The starting design is a 69-residue minibinder that lays its first helix across strands and neighbouring loops of the target, a dTDP-4-dehydrorhamnose 3,5-epimerase from Bacillota. All structures and outcomes described here are computed, and statements about binding express how good the predicted interface is, without support from experiment.

Target sequence: MPGFEFQELGLKDAYFISNFYAGDNRGGFTKTFEKDMYKEAGIDFSLHETFASTSMKNVIRGLHFQMRNPQAKLVSVIAGAVWDVIVDIRPDSPTYKQWMAEVLSADNHKSFYVPRGFAHGFLSLEDNTVMLYQCDGKYDKETDTGIMFNDPDIGIEWPIREQDAIHSQRDMLLMSIKEYEMK

Starting binder sequence: MRPTIRVRREGDEAIAYIRADDGRRWTPFQAVRTTDEFRIAALAASLGSRARMFLLQRGQPAPGSFTFD

A model of the two together, with the target as the first chain:
Amino acid sequence: MPGFEFQELGLKDAYFISNFYAGDNRGGFTKTFEKDMYKEAGIDFSLHETFASTSMKNVIRGLHFQMRNPQAKLVSVIAGAVWDVIVDIRPDSPTYKQWMAEVLSADNHKSFYVPRGFAHGFLSLEDNTVMLYQCDGKYDKETDTGIMFNDPDIGIEWPIREQDAIHSQRDMLLMSIKEYEMK
Amino acid sequence: MRPTIRVRREGDEAIAYIRADDGRRWTPFQAVRTTDEFRIAALAASLGSRARMFLLQRGQPAPGSFTFD
Repeated sequence: MPGFEFQELGLKDAYFISNFYAGDNRGGFTKTFEKDMYKEAGIDFSLHETFASTSMKNVIRGLHFQMRNPQAKLVSVIAGAVWDVIVDIRPDSPTYKQWMAEVLSADNHKSFYVPRGFAHGFLSLEDNTVMLYQCDGKYDKETDTGIMFNDPDIGIEWPIREQDAIHSQRDMLLMSIKEYEMK
Repeated sequence: MRPTIRVRREGDEAIAYIRADDGRRWTPFQAVRTTDEFRIAALAASLGSRARMFLLQRGQPAPGSFTFD
């Protein structure tokens, strides 16, 4: 597939993507999505909404998902860098509760495709980091929820001491994976 | 005994090593090259997650430890 590379990292349906980038002595172009190339790789993505977040260094957001009407997401960084984490929360999956994380940055031209049934979060590695979200599926505020970033049964090894991380109040009150399993 | 994963910085690379649960020998798994001091810990953690997934896909128990030095 010209200009794009799609890597499975052991979590079915999720992809770590090297985006098309074309540059010369004036600058360059990055494509974060091309419908035909994605469909050929097995990703049938129908964009419903796009939004961006800005985060200071050491902010952790997540782990987020919608309990009902889950979204698939294509996440990219257009300024700065993140350590981006995905967690398989599909109860019947052979990789249930397993996670993978990769650095996404404006200068490495990488994206994560986060399938339905995954929780998503990240650690911002730089001030003023801008993450772009392209979402397949409707945002549903009533079911927008998440699992604690430091859940011991998931066991994410964040590259930051917990005392140095910055969280929203909401994200510090999310459920455990065990509570999720009871629903 | 559970396998262990260690990531070490060696020059401008971070290198993940795996030790099997019955062994004393560290085997190199994968490396990433960088001179970026702000990203090296994050890149090392990503290497660690790849090594963990490699072990789980081979039917190994969850790793007993992970370090970055």

At one end of the helix, binder R39 forms salt bridges with target D107 and E126 and a hydrogen bond with target S105. Binder A42 and A45 lie against target W83, and binder L43 against target V103. In the middle, binder S46 hydrogen-bonds to target W83 and the backbone of target A101, binder S49 rests on target W99 and M100, and binder R50 pairs with target E102. Further along, binder M53 meets target G10, L11 and M100, and binder L56 meets target Q98. From a loop, binder F66 reaches target E157. Every substitution below is in the binder.

The S46A mutant is a much poorer predicted binder than the starting design. Alanine still lies against target E102, but without a hydroxyl it cannot keep the hydrogen bonds to target W83 and A101. Their loss probably outweighs the new contacts of binder F38 with target L123 and binder R39 with target A81.

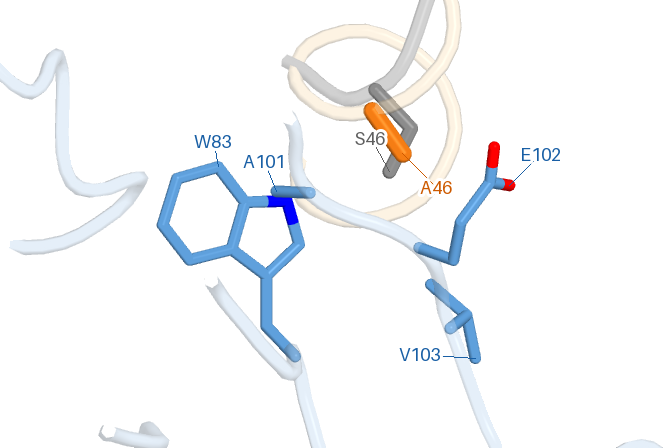
S46A beside target W83, A101, E102 and V103, with the old side chain in gray, the new one in orange and target residues in blue. Here and below, any dashes link polar atoms that lie close in one sampled model; a bond that most other predictions lack is treated as absent in the text.

S49A, also made in the starting design, gives a large predicted loss. The serine sits against target W99 and M100, whereas the mutant cannot be placed on the target with confidence. Serine makes no identified hydrogen bond here, so its contacts do not explain why so small a change costs so much.

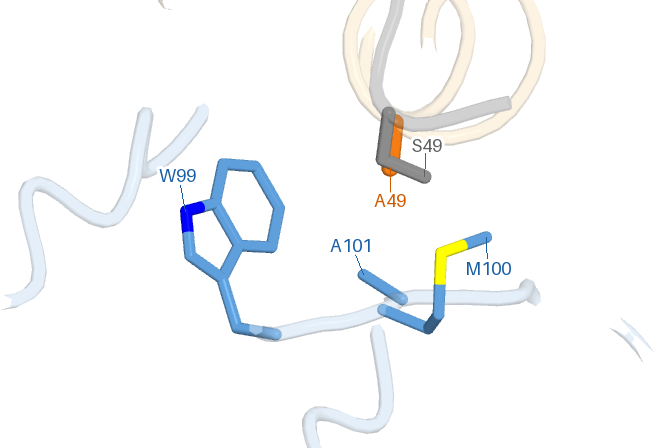
S49A near target W99, M100 and A101.

A41R/S46A/S49A is predicted to improve binding over the starting design and becomes the best design so far. Binder R41 lies against target P159, which the shorter alanine only grazed. Binder A46 gives up the serine's hydrogen bonds and only brushes target W83, A101 and E102, while binder A49 rests on target W99. In the loop, binder S65 gains a hydrogen bond to target E157.

Two substitutions that are each costly alone thus belong to a favorable combination. The arginine may compensate for them, or the paired alanines may let the helix settle differently, but no mutant separates these possibilities. All three substitutions are carried forward.

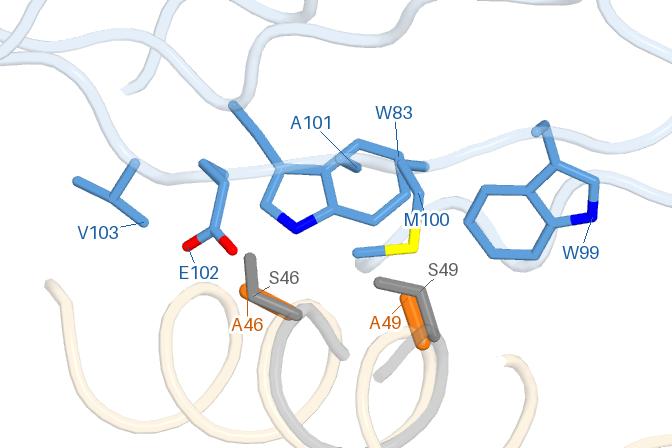
S46A and S49A with target W83 and W99 through V103.

With A31P/R41E/S65P, predicted binding falls below that of the best design so far. Glutamate at binder position 41 scarcely reaches target P159, and proline at position 65 lacks the hydroxyl that could bond to target E157. Binder position 31 makes no consistent target contact as either residue, although proline could disturb its strand. Binder R39 and R52 gain contacts with target A81 and W99, respectively. The loss cannot be assigned to any one substitution.

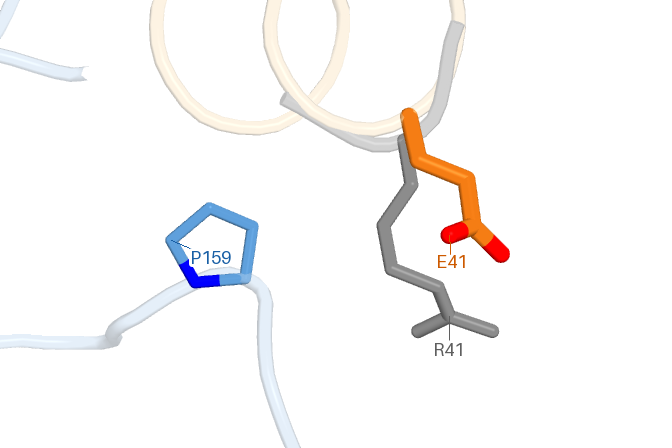
R41E next to target P159.

M53W is predicted to impair binding severely. Methionine at this position fits against target G10, L11 and M100, and with tryptophan no reliable binding arrangement emerges. A flexible, unbranched side chain can follow the surface between the target's loop and strand, where a rigid indole is probably too bulky.

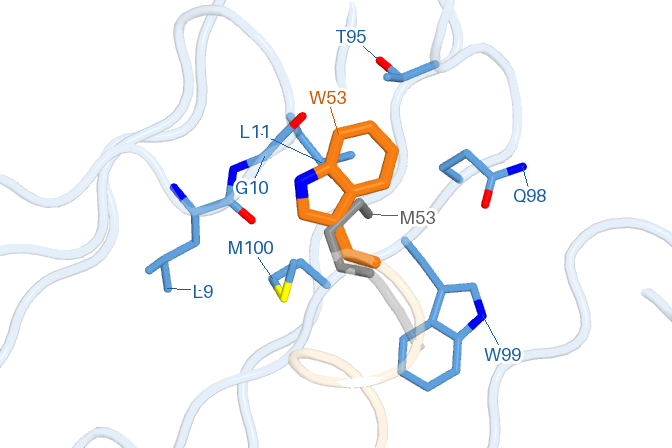
M53W among target L9, G10, L11, Q98, W99 and M100.

A49E brings a large predicted loss relative to the best design so far. Binder A49 lies directly against target W99, and the glutamate mutant has no dependable placement. A longer, charged side chain would probably crowd this close contact and be partly shielded from water, which is costly for a carboxylate.

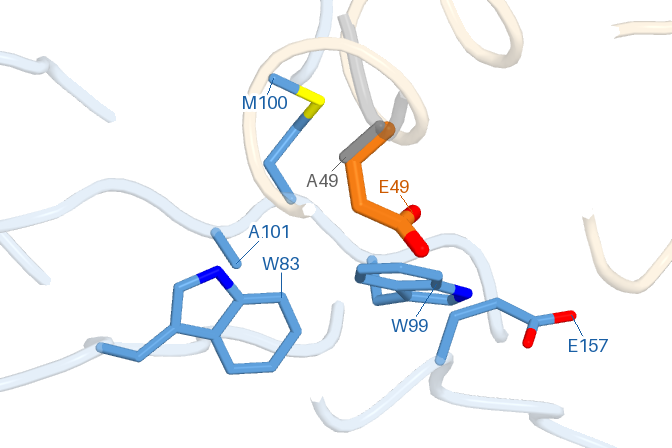
A49E laid onto the earlier design's pose, near target W83, W99, M100 and A101.

The mutant R39N/R41E/R50S is a far poorer predicted binder, and its position on the target is uncertain. It removes the arginine that pairs with target D107 and E126, the one that lies on target P159, and the one that pairs with target E102 while resting on target M100. Asparagine and serine are too short and lack the charge to replace those salt bridges. Stripping positive charge from a helix that faces acidic residues is a likely cause, though the individual contributions are unresolved.

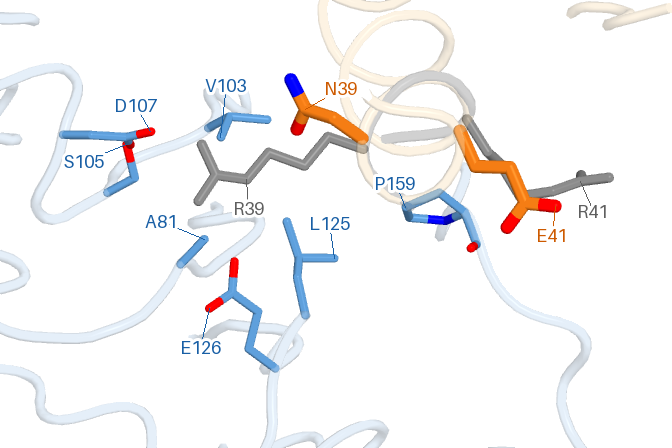
R39N and R41E laid onto the earlier design's pose, with target S105, D107, E126 and P159.

For A46T/L56R/S65E, the predicted loss is large. Binder T46 restores a hydrogen bond to target W83 and lies against target E102. Binder R56 keeps the leucine's contact with target Q98 and adds a hydrogen bond, while binder R52 trades its own bond to that glutamine for a salt bridge with target E157. Binder F38 also comes to rest on target K57.

Against these additions, binder E65 loses the serine's hydrogen bond to target E157, and binder D36 comes close to the like-charged target E126. Repulsion between acidic groups may contribute, as may the branched threonine in a tight space. Added polar contacts evidently do not guarantee a better predicted interface.

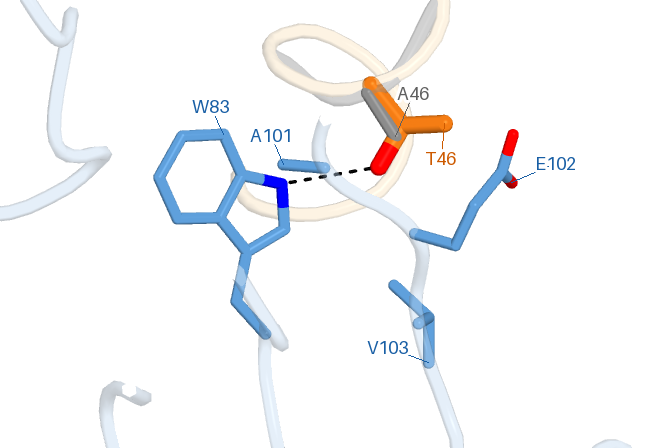
A46T beside target W83, A101, E102 and V103.

R39E makes a poorer predicted binder than the best design so far. The arginine's salt bridges to target D107 and E126 disappear, and glutamate finds no lasting contact in their place. Because this charge reversal is made alone, it supports the inference that this acidic patch prefers a positive partner.

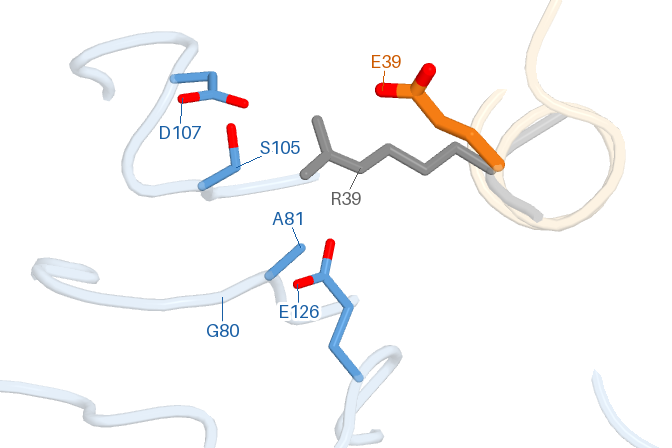
R39E facing target A81, S105, D107 and E126.

L43A is predicted to impair binding. Leucine covers target V103, which alanine hardly reaches, so a hydrophobic contact is probably being sacrificed. The effects extend further: binder R41 leaves target P159 and binder S65 loses its bond to target E157, while binder F38 gains a contact with target K57.

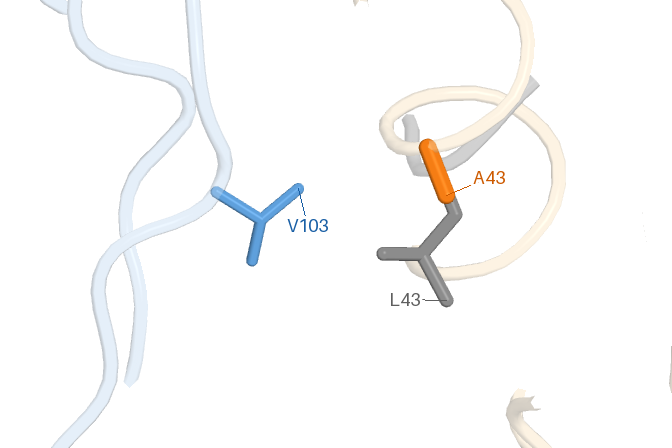
L43A opposite target V103.

A large predicted loss follows F38Y/R39E/A49E, for which no binding arrangement is trustworthy. Before substitution, binder F38 only skims target K57, binder R39 pairs with target D107 and E126, and binder A49 lies on target W99. Each glutamate is unfavorable alone, and A49E by itself gives a similar outcome, so little can be learned about the tyrosine.

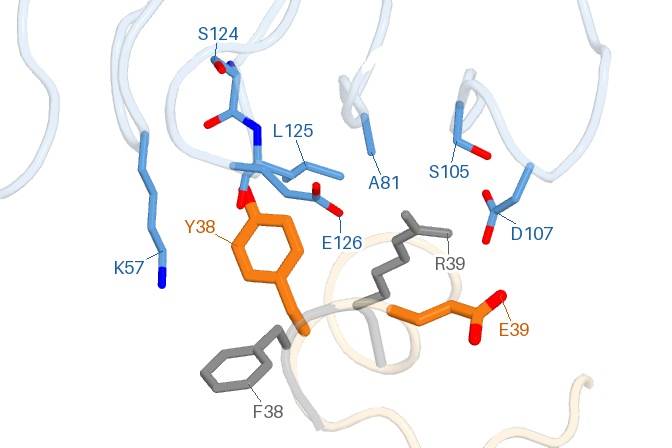
R39E and F38Y laid onto the earlier design's pose, near target K57, D107, L125 and E126.

A49K/M53F/S65Y is predicted to bind much more poorly than the best design so far, and the mutant cannot be docked with confidence. It puts a long lysine where alanine meets target W99, a rigid ring where methionine meets target G10, L11 and M100, and a bulky tyrosine where serine bonds to target E157. Crowding would agree with the results for A49E and M53W, but none of these substitutions is tested separately.

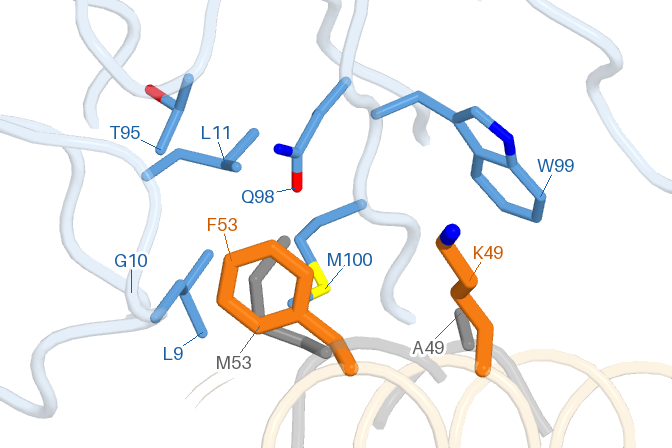
M53F and A49K with target G10, L11, W99 and M100.

R39N/A42P/L56V sharply impairs predicted binding and leaves the binder's placement unresolved. Asparagine cannot form the salt bridges to target D107 and E126, and valine shortens the side chain that meets target Q98. Binder A42 lies against target W83 and L125 and makes a backbone hydrogen bond with the tryptophan. Proline has no backbone NH and tends to distort helices, so it could upset this close approach, although its share of the loss is unknown.

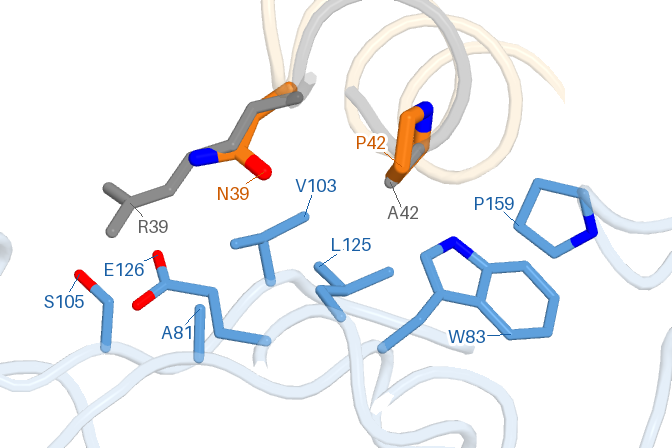
A42P and R39N near target W83, S105, L125 and E126.

A49L/R52F/S65K results in a large predicted loss, again without a reliable placement. Phenylalanine cannot reproduce the hydrogen bond from binder R52 to target Q98, and lysine replaces the serine that bonds to target E157. Leucine enlarges the side chain facing target W99. Acidic, basic and hydrophobic replacements for binder A49 all accompany large losses, which suggests a limit on size, though only glutamate is tested alone.

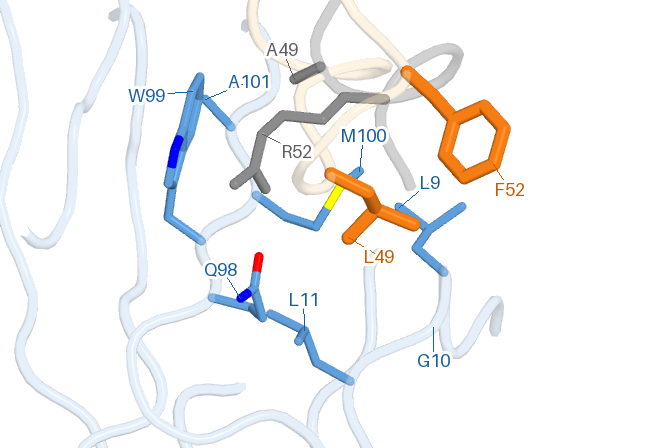
A49L and R52F laid onto the earlier design's pose, with target Q98, W99, M100 and A101.

G48A gives a predicted gain over the best design so far and is kept. Neither glycine nor alanine makes a consistent target contact here. Elsewhere, binder R39 gains contact with target A81 and binder A46 settles against target E102, while binder R41 leaves target P159 and binder R52 loses its bond to target Q98. These exchanges do not clearly explain the gain. Alanine favors helical structure more than glycine does, so it may steady the helix that carries the interface.

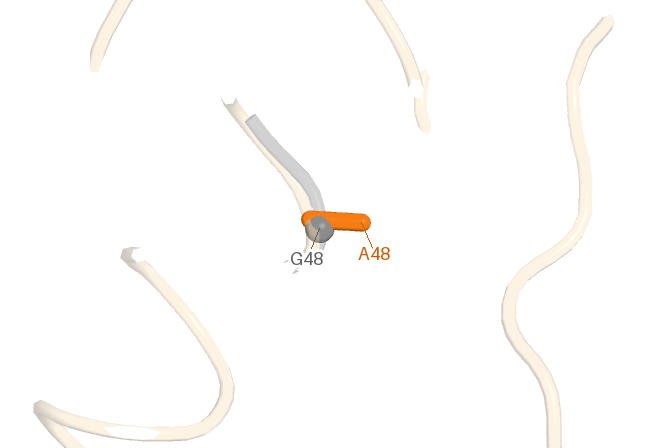
G48A, with no target residue close enough to be drawn.

The best design overall carries A41R/S46A/G48A/S49A. It is a much better predicted binder than the starting design, and its interface is modelled with confidence.

Final binder sequence: MRPTIRVRREGDEAIAYIRADDGRRWTPFQAVRTTDEFRIRALAAALAARARMFLLQRGQPAPGSFTFD

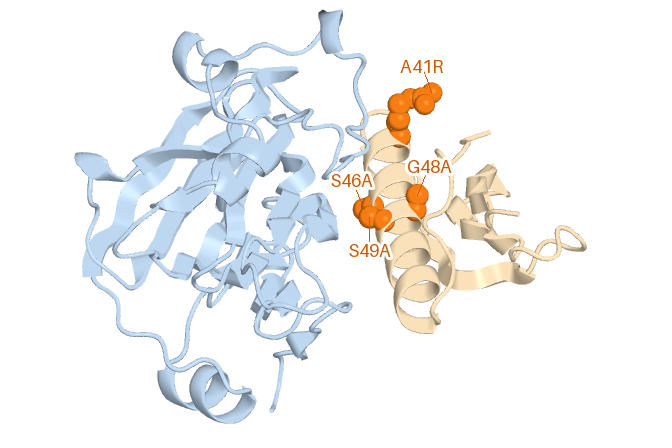
The final complex, with the target in pale blue, the binder in pale orange and side chains that differ from the start as orange spheres.

For this target, the predictions favor a well-formed helix with small residues along its closest face. Binder A42 lies by target W83 and L125, A45 by target W83 and P159, A46 by target E102, and A49 by target W99. The alanines at binder positions 46 and 49 are favored only in the combination that includes R41, even though that arginine ultimately loses its contact with target P159. Alanine is also preferred to glycine at binder position 48, away from direct contact.

Around this face, the predictions favor arginine at binder position 39 for target D107 and E126, leucine at 43 for target V103, and flexible methionine at 53 for target G10, L11 and M100. With less direct evidence, they support keeping binder R50 against target E102, binder R52 against target W99, and binder S65 and F66 against target E157. They disfavor a negative charge at binder position 39, a shortened side chain at 43, large or charged residues at 49 and aromatic bulk at 53.